# Reading a nanobody interface with Rrp42

The target is Rrp42, a component of the RNA-degrading exosome complex, from an unclassified Candidatus Micrarchaeota archaeon. The site is a face of β-strands and the loops around it, mixing hydrophobic, polar and charged side chains.

Target sequence: MISMVLILDKIKAEEVKALAAKGERLDGRGFKDYRDIKVDVRPLQNPEGSAMAHFGDTKVLVGVKVDLVKPFADRPTDGVISVNCEFTPLAHPAFEPGPPKEESIELARVVDRAIRSAEVLPLAKLGENPTEDGRVLGVYVDVYPLDHNGNLTDAASLAAMCALKNTIVPKIEGDLLIRGEDGGKLPLQRQATTCSFEVVSGNIFVDATDIEEIASYGRVSIGVTDDGFLCAGQKSGAAGISRDKLLELADLALENRKFLFSKI

Starting nanobody: QVQLVESGGGLVQPGGSLRLSCAASGFDFSSYFLYWVRQAPGKGPEWLSHMTPQVNYTKYTDSVKGRFTISRDNAKNTLYLQMNSLKPDDTAVYYCVAKKLMASGLYYWGQGTQVTVSS

Here is the predicted structure of the unmutated complex.
Amino acid sequence: MISMVLILDKIKAEEVKALAAKGERLDGRGFKDYRDIKVDVRPLQNPEGSAMAHFGDTKVLVGVKVDLVKPFADRPTDGVISVNCEFTPLAHPAFEPGPPKEESIELARVVDRAIRSAEVLPLAKLGENPTEDGRVLGVYVDVYPLDHNGNLTDAASLAAMCALKNTIVPKIEGDLLIRGEDGGKLPLQRQATTCSFEVVSGNIFVDATDIEEIASYGRVSIGVTDDGFLCAGQKSGAAGISRDKLLELADLALENRKFLFSKI
Amino acid sequence: QVQLVESGGGLVQPGGSLRLSCAASGFDFSSYFLYWVRQAPGKGPEWLSHMTPQVNYTKYTDSVKGRFTISRDNAKNTLYLQMNSLKPDDTAVYYCVAKKLMASGLYYWGQGTQVTVSS
């Protein structure tokens, strides 16, 4: 059963490579086109913020929780941001037992780096009004891939940004968060997301499907801000990426950011 | 004190239907991912379906898609699995599973209910 699925995926991946060499994609998109993107705002009521991003058949749910926490001892005036990713059962189209832990850690890291490097939510602002017992705001972002059909990175990043934008901080009275009472919005400084690229037969694919990711020799993910800065970069896979190619991808990421941010 | 109790299992003929229930107590049901999982004798667990907290996003594994329907009633703290067009291969112990939102790796399992599909 699993071997048959892998064989079919390999056959499809070879077709993807052959089409890429002719300037085509299996689903008929141009190389730089996104799938249909939709972001549902605050689909969850219990966390302080949430969003669900759809990139074609890829679906990622993000929840944001706000709490009062003791700051780290070496940074007593900074708040805390934590990004976690948990692959839930049924997220993969082909189930196989095994540790997806490295992939979930990497996804969380890419989302976290985009947020931190862009200073979307400055830590000093989260820690500027400590409680009497010295606690500061902690912001916890949990990423839940529900359907993995390629490009989890960009779907997760966009959902996380949307979830942060719609977070309602609970009212603080004394040393207590009063959940359910509106204490305002997070002090966001700017927006950030990622633009991810796959290298297939020497060509650059934007917003790859799961089969296109199997066909790919390398991935580059670039963090961008709404005000036009690059804030993060990550490369994975076997293929080398020249400096000139990386600059080209950076330009494309800056160009694509307006479309992505228009969805949130 | 989190508790999940499945019921509604039993013996049914091929082509028949059953409705499983999972009564939950000790927690706010609306804040959990909910799952149905089955385990046939000598096999590993098979995750059949899930439902997100509060949003009625559902997903099914291919073997049950179109035959099984997951649903919940948050007022009653109860999860349901409607099983139609049952096959002998559906014979298993069926478990209700709850995953707490915003709590990494925290899953709660019921004790299971036996479903047997046989002539």

Numbering runs sequentially along each chain and follows no antibody scheme. All structures and binding effects here come from computation, not measurement. Each round makes substitutions in the running best, initially the starting nanobody, and is compared with it.

## Round 1: Y35F and S104R

Problem: What follows from Y35F in CDR1 and S104R in CDR3?

Solution: The pair is predicted to be harmless, with no real gain, and is not kept. F35 rests on target P89 as the tyrosine did. Where serine grazed the target, R104 hydrogen-bonds to its N84 and C85 backbone and lies against its P100. New contacts need not bring an advantage.

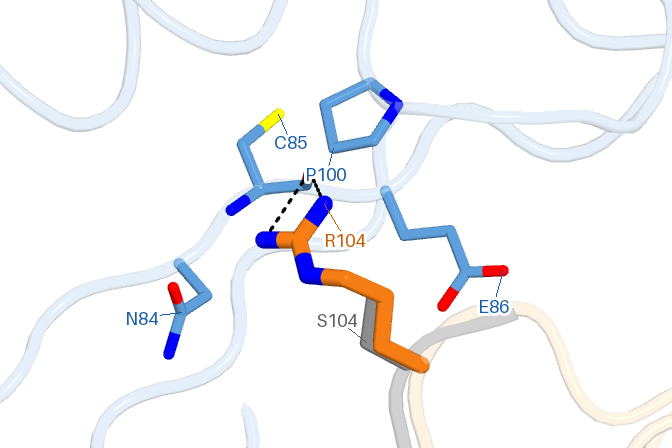
S104R, with the old side chain gray, the new one orange, and target N84, C85, E86 and P100 blue. Throughout, dashed lines are the polar contacts of just the one model drawn; only those that persist from model to model count as bonds in the text.

## Round 2: D28S and Y35N

Problem: How does the design fare with D28S and Y35N, both in CDR1?

Solution: The modelled interaction gets stronger, making this the running best. S28 loses a faint contact with target N46, and N35 only brushes target P89. Binder W47 and H50 leave target L90, with H50 settling on T88 and P89. Removing the bulky tyrosine may allow this repacking, though neither substitution is tested alone.

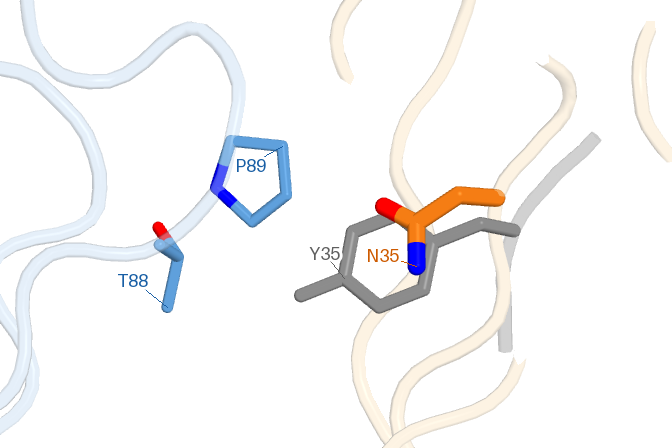
Y35N beside target T88 and P89.

## Round 3: K99N and L101W

Problem: What do K99N and L101W do in CDR3?

Solution: Predicted affinity is far lower, so both are dropped. Neutral N99 cannot keep the lysine's salt bridge to target E86. W101 retains target P47 and Y144 but trades L44 for G63. The lost charge pair, the oversized ring or both could be responsible.

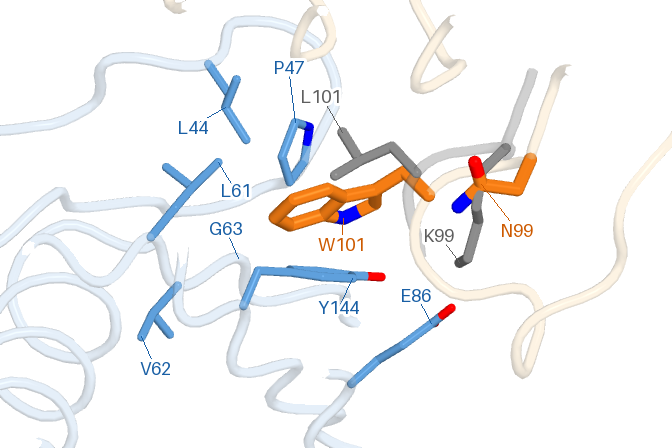
L101W and K99N with target L44, P47, G63, E86 and Y144.

## Round 4: M102L and S104R

Problem: What happens when CDR3 takes M102L and S104R?

Solution: They are predicted to be tolerated, and the running best stands. L102 keeps the backbone hydrogen bond to target Y144 and packs much as methionine did, exchanging V64 for P47. R104 now hydrogen-bonds to target S82 and forms a salt bridge with D142. The contacts don't explain why this yields no gain.

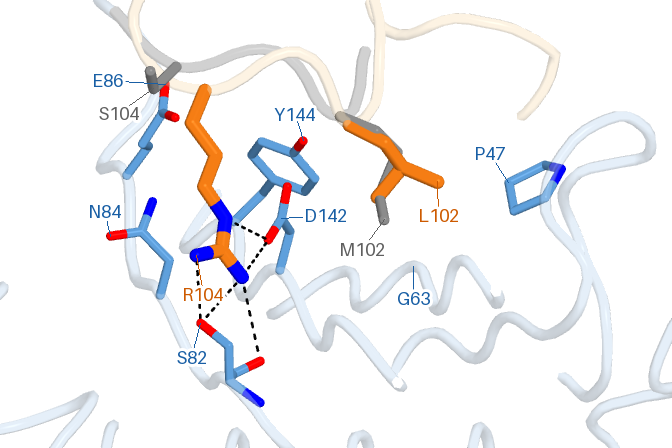
M102L and S104R with target P47, S82, N84, D142 and Y144.

## Round 5: S31D and S104R

Problem: What comes of pairing S31D in CDR1 with S104R?

Solution: Predicted affinity is about the same, and neither is retained. D31 preserves serine's hydrogen bond to target N46 and adds some packing there. R104 again reaches target S82, N84 and D142, without a net benefit.

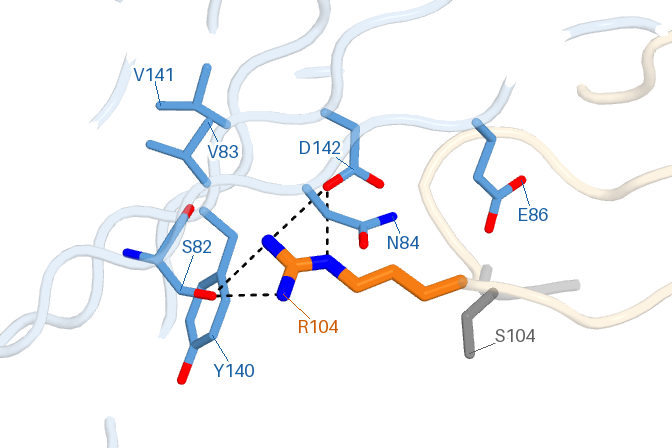
S104R near target S82, N84 and D142.

## Round 6: Y57V and K59P

Problem: How do Y57V and K59P in CDR2 affect the design?

Solution: The modelled interaction gets much weaker, and the pair is discarded. V57 still touches target K59 and L146 but lacks the hydroxyl that bonded to D147. Proline at binder position 59 loses both a salt bridge to target D147 and a hydrogen bond to the L90 backbone. Stripping that aspartate of both partners is a likely cause.

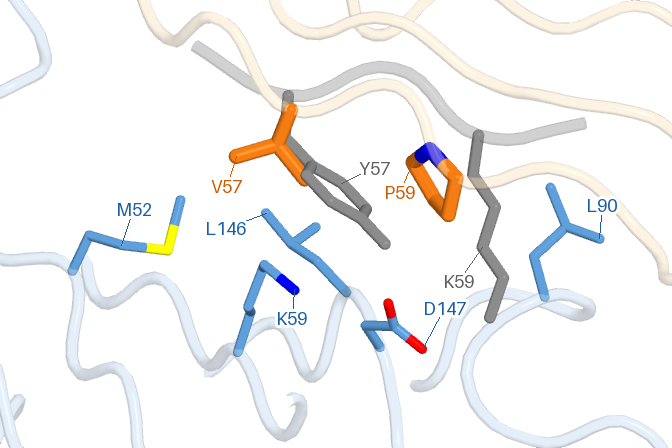
Y57V and K59P with target M52, K59, L90, L146 and D147.

## Round 7: Q54E and M102L

Problem: What is the effect of Q54E in CDR2 together with M102L?

Solution: This combination is predicted to be harmless but no better, and is set aside. Similar in shape to glutamine, E54 keeps the packing on target L44 and Q45 and the bond to the Q45 backbone, adding bonds to N46. L102 again reproduces methionine's contacts.

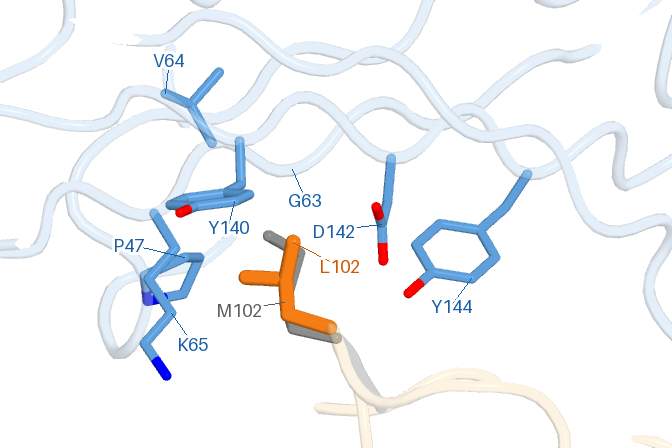
M102L among target P47, G63, V64, K65, D142 and Y144.

## Round 8: S31N and Y107K

Problem: Where do S31N in CDR1 and Y107K in CDR3 leave the design?

Solution: The modelled interaction is essentially unchanged, so the running best stays. N31 maintains the hydrogen bond to target N46. Y107 only skimmed target E86, F87 and P89, so probably little is at stake, and K107 forms no salt bridge. Binder G105 loses its backbone bond to target E86 without evident cost.

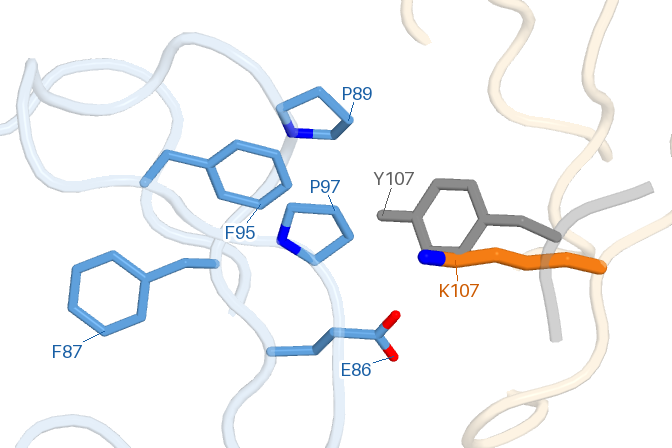
Y107K near target E86, F87 and P89.

## Round 9: N35Y and Q54G

Problem: What results from N35Y in CDR1 and Q54G in CDR2?

Solution: These substitutions are predicted to be harmful and are not kept. Tyrosine returns to target P89, and binder H50 moves back from target T88 and P89 to L90, reversing the round 2 shift. Glycine gives up glutamine's packing on target L44 and Q45 and its bond to the Q45 backbone. Either change could account for the decline.

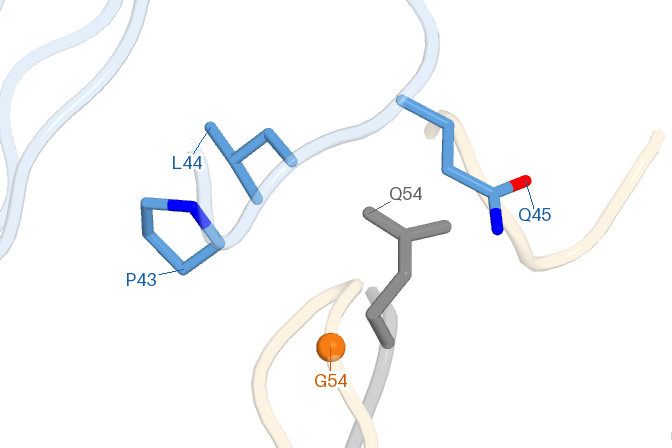
Q54G beside target P43, L44 and Q45.

## Round 10: F33Q and Q54K

Problem: How does the nanobody respond to F33Q in CDR1 and Q54K in CDR2?

Solution: Predicted affinity falls sharply, and both are rejected. F33 lay against target L61, T88 and Y144, whereas polar Q33 keeps only T88. K54 holds target L44 but loses Q45, whose backbone bond it fails to reproduce. Uncovering the hydrophobic patch plausibly adds to that loss.

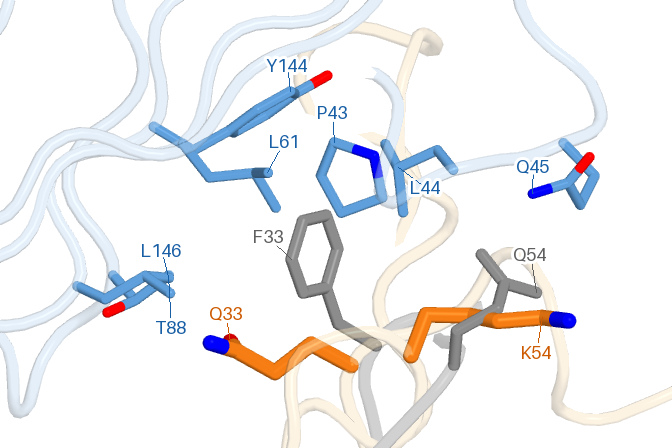
Q54K and F33Q with target L44, Q45, L61, T88 and Y144.

## Round 11: A103E and S104R

Problem: What do the neighbouring CDR3 substitutions A103E and S104R bring?

Solution: They are predicted to be advantageous, and the design becomes the running best. R104 bonds to target S82, lies along N84 and pairs with D142, while E103, like alanine, only grazes the target. Those arginine contacts gave no net gain in rounds 4 and 5, so they don't explain the result by themselves. Glutamate might steady the loop, but it is never tested alone.

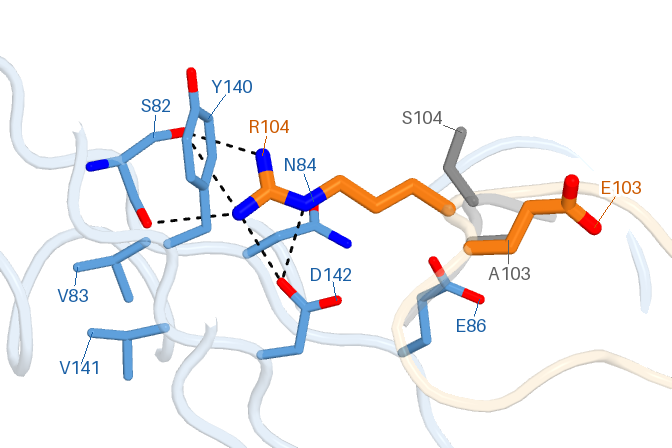
S104R and A103E with target S82, N84, E86 and D142.

## Round 12: F33Y and Y57Q

Problem: What follows from F33Y in CDR1 and Y57Q in CDR2?

Solution: The pair is predicted to be severely damaging and is dropped. Despite keeping a ring, Y33 loses target L61 and Y144, perhaps because its hydroxyl suits that patch poorly. Q57 touches target M52 but abandons the tyrosine's packing on target K59 and L146 and its bond to D147.

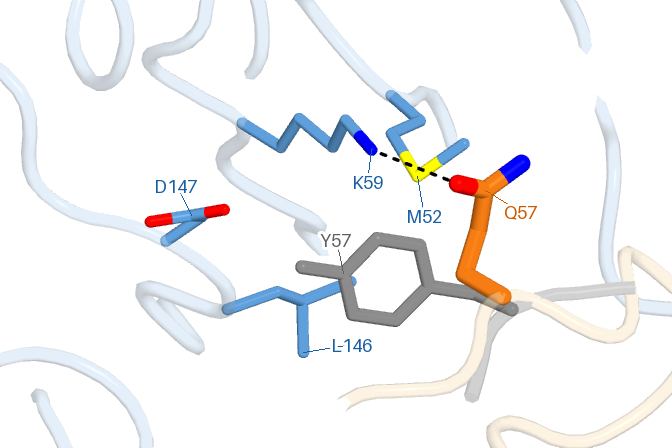
Y57Q with target M52, K59, L146 and D147.

## Round 13: L101F and M102L

Problem: How do L101F and M102L in CDR3 fare?

Solution: The modelled interaction gets weaker, so the running best remains. F101 adds target L61 and G63 to leucine's contacts, and L102 loses V64. Meanwhile binder R104 loses its bonds to target S82 and its packing on D142. Since M102L appeared in two tolerated pairs, the larger ring is the likelier cause, possibly by displacing the loop.

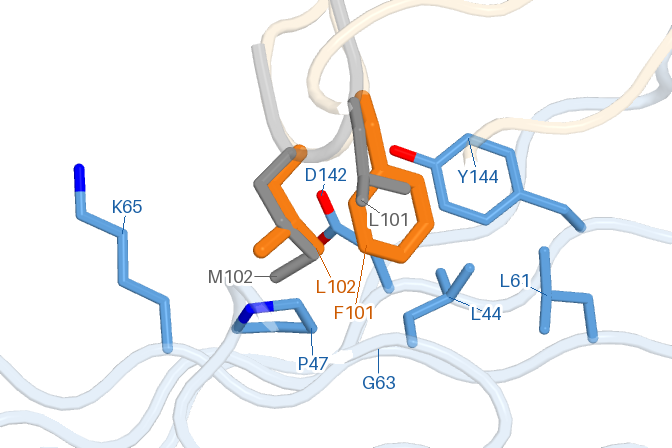
M102L and L101F with target L44, P47, L61, G63 and Y144.

## Round 14: S31E and Q54I

Problem: What happens with S31E in CDR1 and Q54I in CDR2?

Solution: Predicted affinity is lower, and neither is carried forward. E31 leans on target N46, which serine by now only brushed. I54 finds hydrophobic contacts with target P43, M52 and L61 but cannot make glutamine's hydrogen bonds to Q45 and N46, which may be the greater loss.

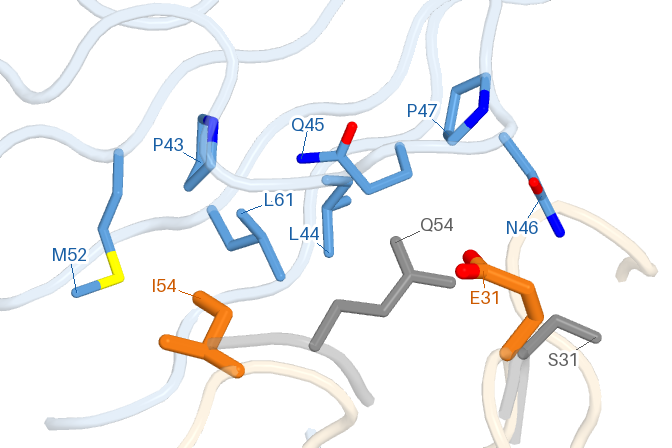
Q54I and S31E with target P43, Q45, N46, M52 and L61.

## The overall best design

The round 11 design is the best, carrying D28S, Y35N, A103E and S104R. Its predicted affinity is far higher than the starting nanobody's, and its interface is modelled with confidence.

Final sequence: QVQLVESGGGLVQPGGSLRLSCAASGFSFSSYFLNWVRQAPGKGPEWLSHMTPQVNYTKYTDSVKGRFTISRDNAKNTLYLQMNSLKPDDTAVYYCVAKKLMERGLYYWGQGTQVTVSS

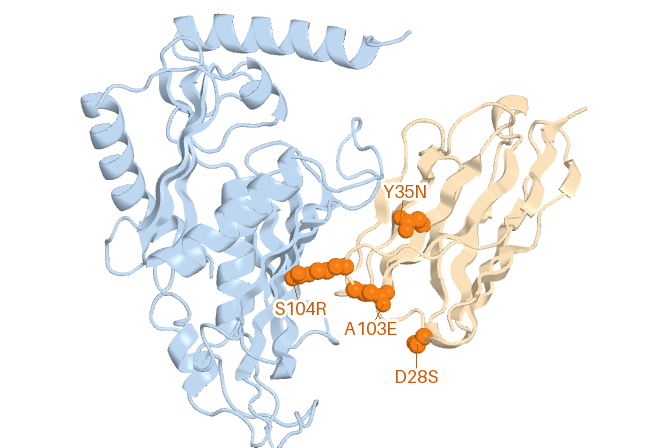
The final complex, with the target pale blue, the binder pale orange and side chains that differ from the start as orange spheres.

## What this target wants from a binder

The predictions favor a hydrophobic centre: binder F33 on target L61 and Y144, L101 on target L44, P47 and Y144, and methionine or leucine at 102. Around it they favor partners for the target's acids, with binder Y57 and K59 at D147, K99 at E86, and R104, accompanied by E103, at D142. Binder position 54 suits glutamine or glutamate, which hydrogen-bond to the target's Q45–N46 loop, and position 35 appears to suit the compact asparagine. Positions 31 and 107 seem more permissive.

Because the substitutions come in pairs, individual blame is uncertain. Still, the predictions argue against polar groups at binder position 33, aromatic rings at 101, glycine, lysine or isoleucine at 54, and removing the side chains that engage target D147 and E86.